A helical surface that mixes hydrocarbon side chains with acids, bases and amides poses a double problem: a binder has to cover the greasy parts while compensating the polar groups for the water they lose. The target here, a GntR-family DNA-binding transcriptional regulator from Pseudomonadota, offered such a surface.

Target sequence: MQSLAAKLDLTAQAHQAIRDAIMAMDLAPGTPLAQEDLAERLGVSRQPVSHALVLLRREGLVVDRGRKGQMVAPIDPDRLLALYQVRGAIDRLAARLATTRLDMSDTPSKRFQRLIKDGWDACTSGEIDALVKADLAFHQAIHALSGNDEIERTAAGFWPHMVRSMRVVLEDSKGHGAIWREHEEIAEAILSGDPVKAGHLAADHAERTGELTHQRLSRP

Starting minibinder: MRDDDDDEARREAEESVARSLDRAQKVLDDARRNNGGRLSRGDIRALIFLGNSARRGLEEIARR

This is the structural model for those sequences.
Amino acid sequence: MQSLAAKLDLTAQAHQAIRDAIMAMDLAPGTPLAQEDLAERLGVSRQPVSHALVLLRREGLVVDRGRKGQMVAPIDPDRLLALYQVRGAIDRLAARLATTRLDMSDTPSKRFQRLIKDGWDACTSGEIDALVKADLAFHQAIHALSGNDEIERTAAGFWPHMVRSMRVVLEDSKGHGAIWREHEEIAEAILSGDPVKAGHLAADHAERTGELTHQRLSRP
Amino acid sequence: MRDDDDDEARREAEESVARSLDRAQKVLDDARRNNGGRLSRGDIRALIFLGNSARRGLEEIARR
């Protein structure tokens, strides 16, 4: 039972499905993106796929191959470093706001405990999917707790780039524990009610992560 | 019996316990110095978080 509004939902659904596949590395950087093939795989016509690819191009996740159509954008280490610098400023604000808006109920404390537990469990397993999921969930929780919807809206633009690069970097790395110790320090500062410290720690974490990621992706 | 991943996981858990307890002691020391030993709501939230982190680390060590 589908209305006329369902056609607009198909563009959004196609956009989300392709975006998720890019983030998961199911569609790897450089993969050709044929509209007909994507439409067949998604069970929709070509028009919602065409519109979805326009959105993905504006987000920097799809680039032109000239006459051969479009492809998943390559990972660009320099652009990624620049995005991490922007994230540093955003995360500083988000952590300060989250700390200032902290509810006196048990809910924020329980949520951080679960996020930290999931992170350490992921470190123990070493599974890349678990590490990526836990890291994303931790930072998105701070963005949500900030109460500033523009933070979440802006972050939606950079998460796909960071998540797929994370999958590459984490595959070559064994130092996951140090990252989760930094997450614990941020959570502690938020929970203790120190907004300046929370902001500083969150910004430093993002900036350091960006520099390390750039170094790892730039090696031969 | 050798297992580099188990040794690393145990070392991480031991370090997590030590860090959590050291930071908890610092919260208590600061409260004594700056607030007559009274724990603020922020102190209580931080101590609960750190205590749970230490407990998790100890449970990981004991699970072996």

All structures and binding outcomes below were predicted by computation, and none was measured in an experiment. Each mutant was compared with the parent, the best design up to that point. The binder had 64 residues, so every residue numbered above 100 belongs to the target.

Upon Ala9Leu and Ile48Asp, the complex was predicted to form more readily. On the binder's second helix, Ile48 had only grazed the target's Gln113, whereas aspartate hydrogen-bonded to it. On the first helix, Leu9 brushed Cys123, where alanine had lacked a steady partner. The hydrogen bond was a plausible cause, though neither edit was tested alone. Both were carried forward.

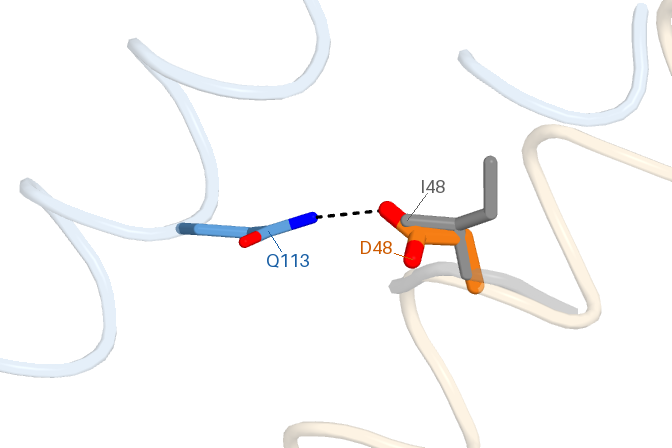
Ile48Asp beside the target's Gln113, with the old side chain gray, the new one orange and target residues blue. These views use one predicted model apiece and draw its polar contacts as dashes; the description keeps to bonds found in a majority of the models.

For Arg45Met with Arg64Gln, the call was that predicted binding went far down. Arg45 had lain against Leu102 and Leu191 and hydrogen-bonded to the Leu191 backbone. Methionine, whose side chain cannot donate that bond, moved to Met104. Gln64 also lost a faint contact with Thr124.

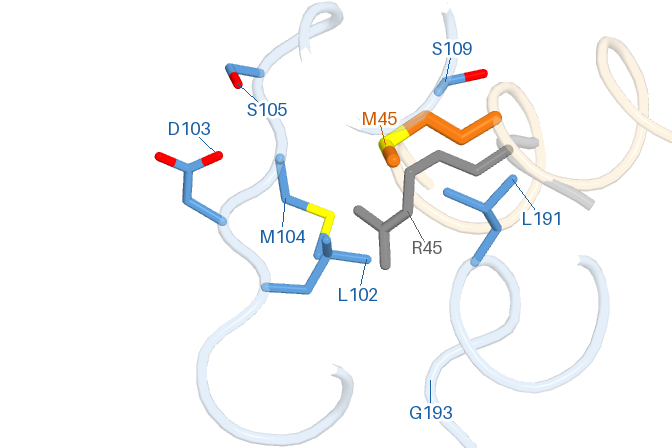
Arg45Met among the target's Leu102, Met104 and Leu191.

Relative to the parent, Arg64Tyr made the modelled interaction far weaker. The light touch on Thr124 vanished, as did the distant salt bridge from Glu15 to Arg181 and the contact of Glu12 with Gly177. The local change alone hardly explained so large a drop.

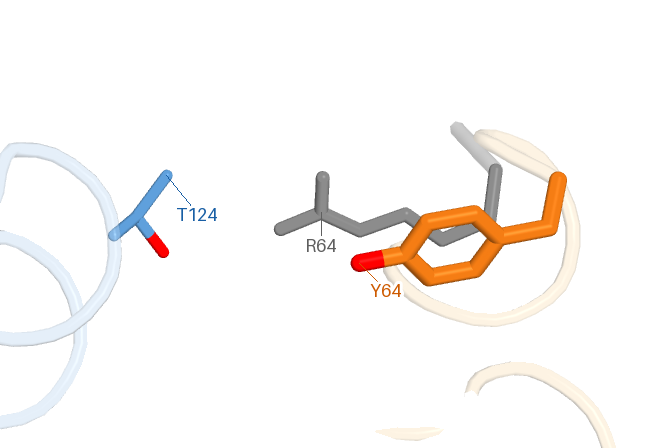
Arg64Tyr near the target's Thr124.

Checked in silico, Ala46Ile looked like a downgrade. Alanine had rested on Ser192, while isoleucine met Glu188 and Leu191. Nearby, Arg45 lost its packing against both leucines, and Phe49 left Glu184, suggesting that the branched side chain crowded its neighbours.

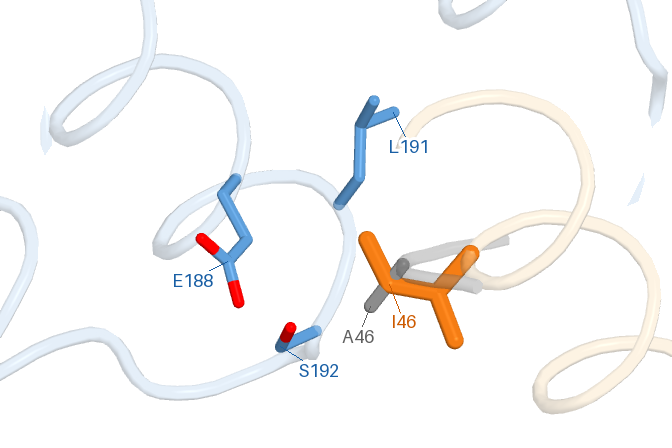
Ala46Ile with the target's Glu188, Leu191 and Ser192.

With Arg41Lys and Leu50Glu, the complex was expected to form far less readily. Arg41 had lain along Met104 and hydrogen-bonded to its backbone, and Leu50 had covered Glu188. The mutant could not be placed reliably, so repulsion between Glu50 and Glu188, like lysine's shorter reach, remained only a possible reason.

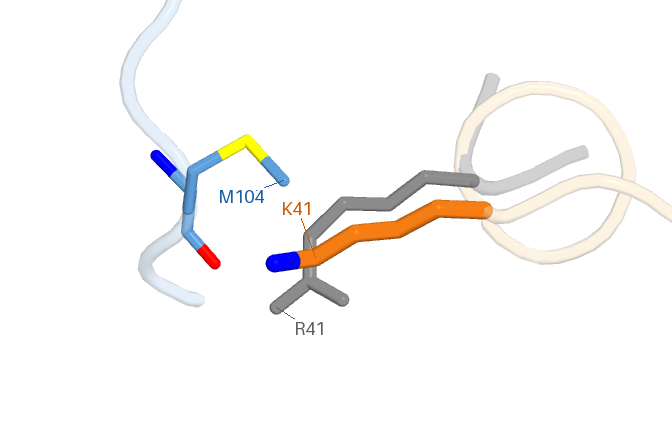
Arg41Lys near the target's Met104, with the mutant laid onto the parent's pose.

The call on Ser16Ile with Asp48Ile was a steep fall in computed binding. Ser16 had skimmed Glu184, and Asp48 had bonded to Gln113. Both edits put hydrocarbon opposite polar groups, a likely mismatch, but no dependable bound structure emerged to confirm it.

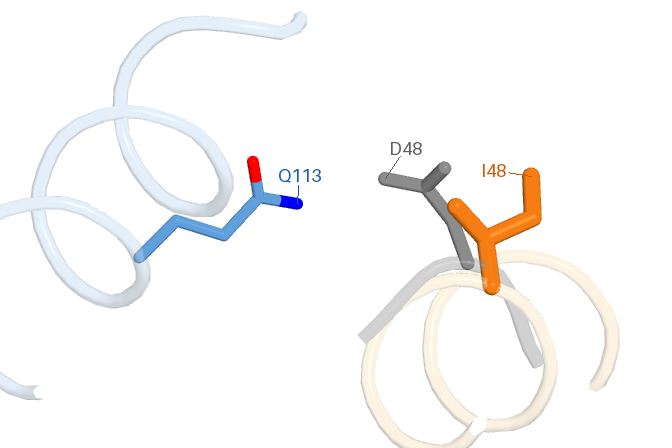
Asp48Ile beside the target's Gln113.

Compared with the parent, Arg23Leu made the predicted interaction much weaker. Arg23, on the first helix, had formed a salt bridge with Glu188 despite sitting near the positive Lys197. With leucine the binder's placement became uncertain, suggesting that the attraction had outweighed the repulsion.

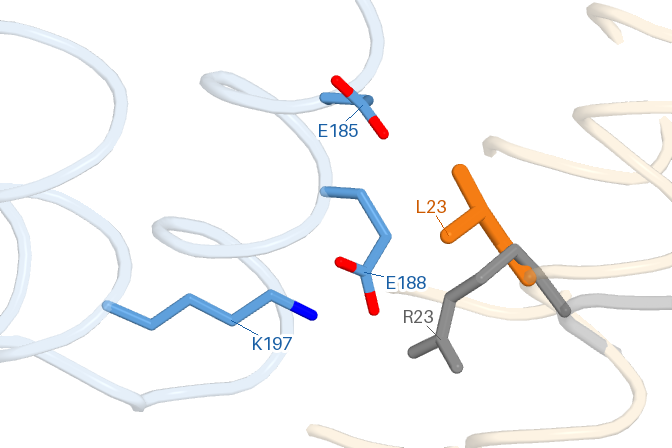
Arg23Leu with the target's Glu185, Glu188 and Lys197.

In silico, Arg45Met with Asn52Thr looked like a large downgrade. Met45 reached Leu102 and Met104 but gave up Leu191 and its backbone hydrogen bond. Thr52 still leaned on Gln113, without asparagine's hydrogen bond. Suspicion again fell on the loss of Arg45, although that edit was never isolated.

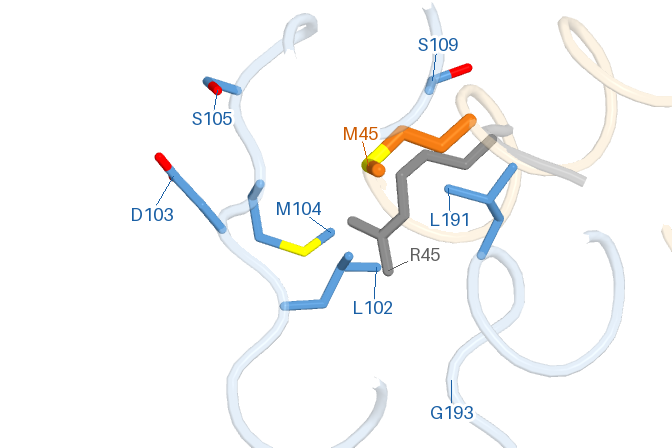
Arg45Met beside the target's Leu102, Met104 and Leu191.

Upon Asp5Gln, the modelled complex formed about as readily as before. Near the start of the first helix, a glancing contact with Lys174 gave way to an equally faint one with Cys123, as might be expected at the rim of an interface. The edit was not kept.

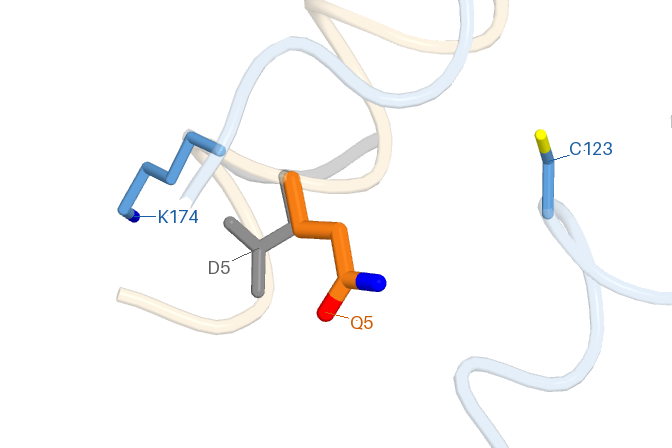
Asp5Gln with the target's Cys123 and Lys174.

For Ser53Asn, the call was that predicted binding went up. On the second helix, serine had just reached Glu184, and the longer asparagine grazed Ile116 as well. Elsewhere Glu12, Arg19 and Arg23 each lost some packing, so the contacts offered no clear explanation. This mutant became the parent.

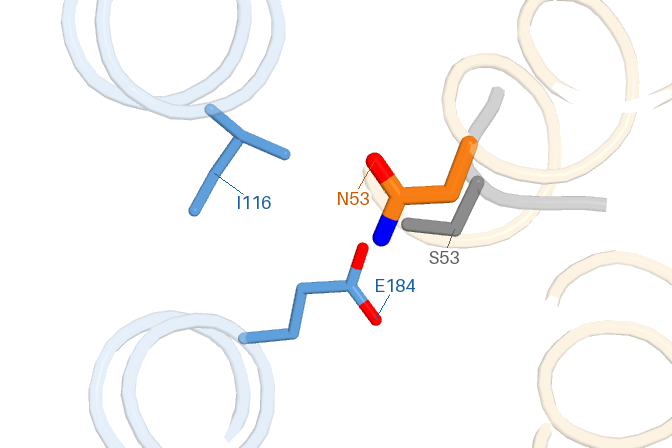
Ser53Asn near the target's Ile116 and Glu184.

Relative to that parent, Arg41Glu made the computed interaction far weaker. The hold on Met104 disappeared, and the binder took a different pose, with Glu41 against Trp120. Glutamate's side chain cannot donate a hydrogen bond to a backbone oxygen, which may have helped unseat the binder.

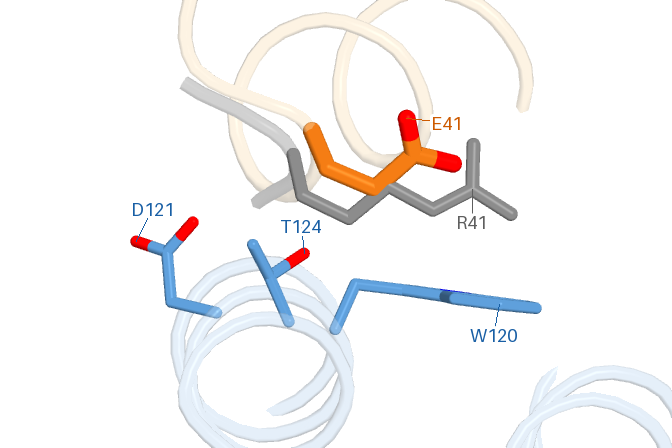
Arg41Glu with the target's Trp120, Asp121 and Thr124, the old binder laid onto the new pose.

A computational check of Ala46Gln with Asp48Ile pointed to a downgrade. Gln46 stayed on Ser192 and added a hydrogen bond to Glu188, but Ile48 forfeited the bonds that aspartate by then made to Ser109 and Gln113. That loss, or extra bulk at position 46, may have outweighed the gain.

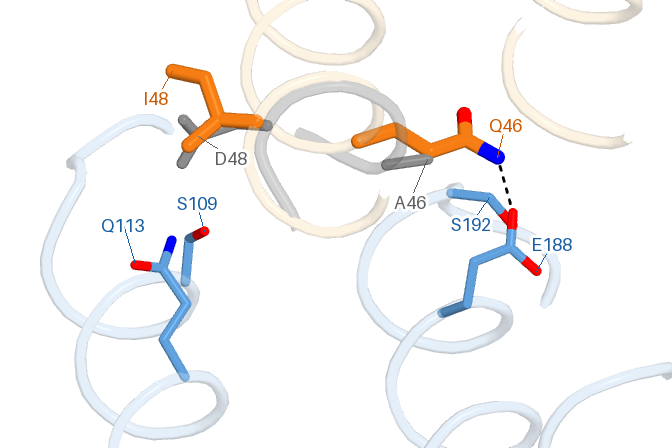
Ala46Gln and Asp48Ile with the target's Ser109, Gln113, Glu188 and Ser192.

After Arg19Met and Asn53Tyr, the complex was predicted to form much less readily. Arg19 had lain against Arg181 and made a salt bridge to Glu184, impossible for methionine. Tyrosine might also have been too large for the space by Ile116 and Glu184. With no trustworthy pose, either explanation stayed open.

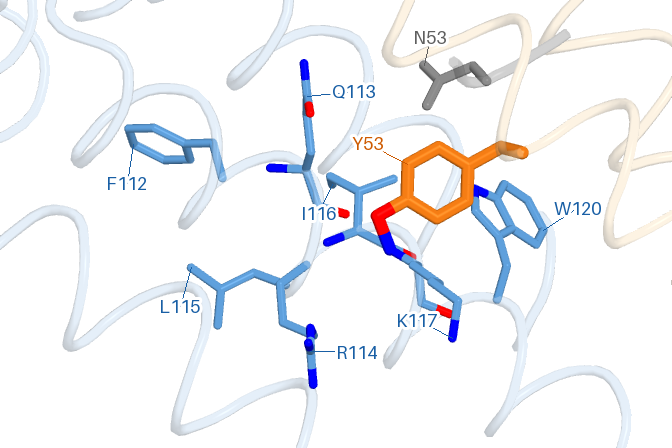
Asn53Tyr among the target's Phe112, Gln113, Ile116, Lys117 and Trp120.

The verdict on Leu9Asp with Asp48Ile was that modelled binding went down. Leu9's packing against Thr124 dwindled to a graze, and position 48 lost its bonds to Ser109 and Gln113. A new contact between Arg56 and Lys117 apparently did not compensate.

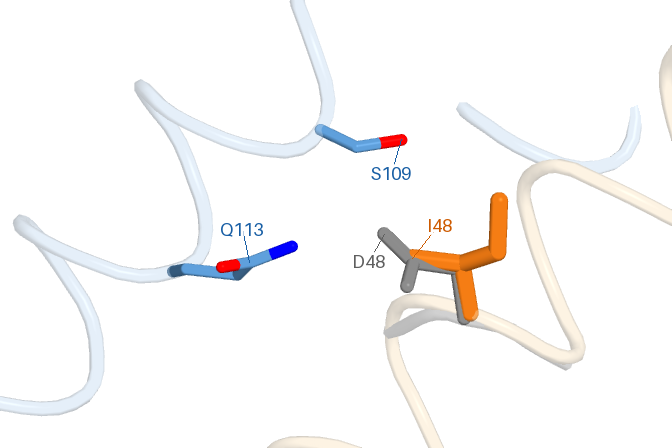
Asp48Ile beside the target's Ser109 and Gln113.

Against the parent, Ser16Asn with Asn52Phe made the predicted interaction stronger. Ser16 had scarcely met Glu184, whereas Asn16 settled against Trp120. Phe52 kept asparagine's contact with Gln113 and extended to Lys117, plausibly because a flat ring can lie along the hydrocarbon stems of polar side chains. Glu12 also gained Trp120, and Arg56 gained Lys117. Credit could not be divided between the edits, and both were kept.

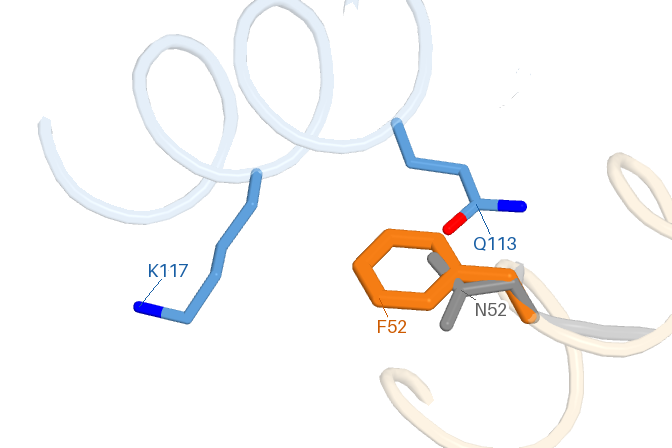
Asn52Phe with the target's Gln113 and Lys117.

That mutant was the best design overall, carrying Ala9Leu, Ser16Asn, Ile48Asp, Asn52Phe and Ser53Asn. Its interface was modelled with confidence, and its predicted binding was far better than the start's.

Final sequence: MRDDDDDELRREAEENVARSLDRAQKVLDDARRNNGGRLSRGDIRALDFLGFNARRGLEEIARR

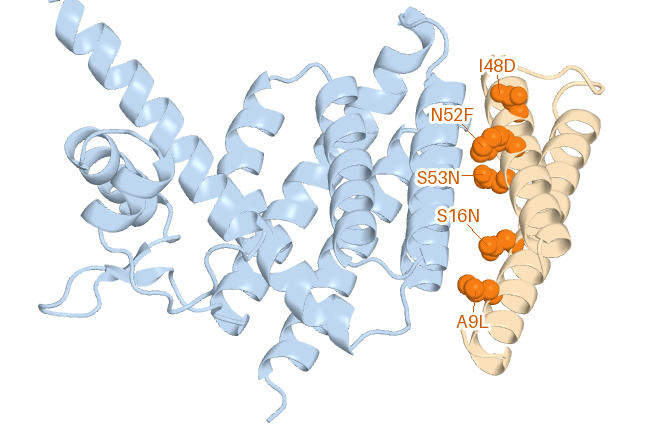
The whole final complex, with the target pale blue, the binder pale orange and the side chains changed from the start as orange spheres.

The predictions favored a hydrophobic core ringed by matched polar groups. The binder's Phe49, never edited, supplied that core against the target's Phe112, Ile116, Ala187 and Leu191. Around it they favored arginine at 23 for Glu188 and, on the evidence of paired edits, arginine at 19 for Glu184, arginine at 45 for the Leu191 backbone, aspartate at 48 for Gln113 and leucine at 50. A small alanine suited position 46, and asparagine suited 53. Leu9 on Thr124, Asn16 on Trp120 and an aromatic Phe52 across Gln113 and Lys117 widened the interface, though each arrived with another edit.

The changes to avoid were removing those arginines, adding bulk at 46 and reversing the charge at 41, even though Arg41 was not among the final contacts. Isoleucine at 48, an acid at 50 and tyrosine at 53 were also suspect, though none was tested alone.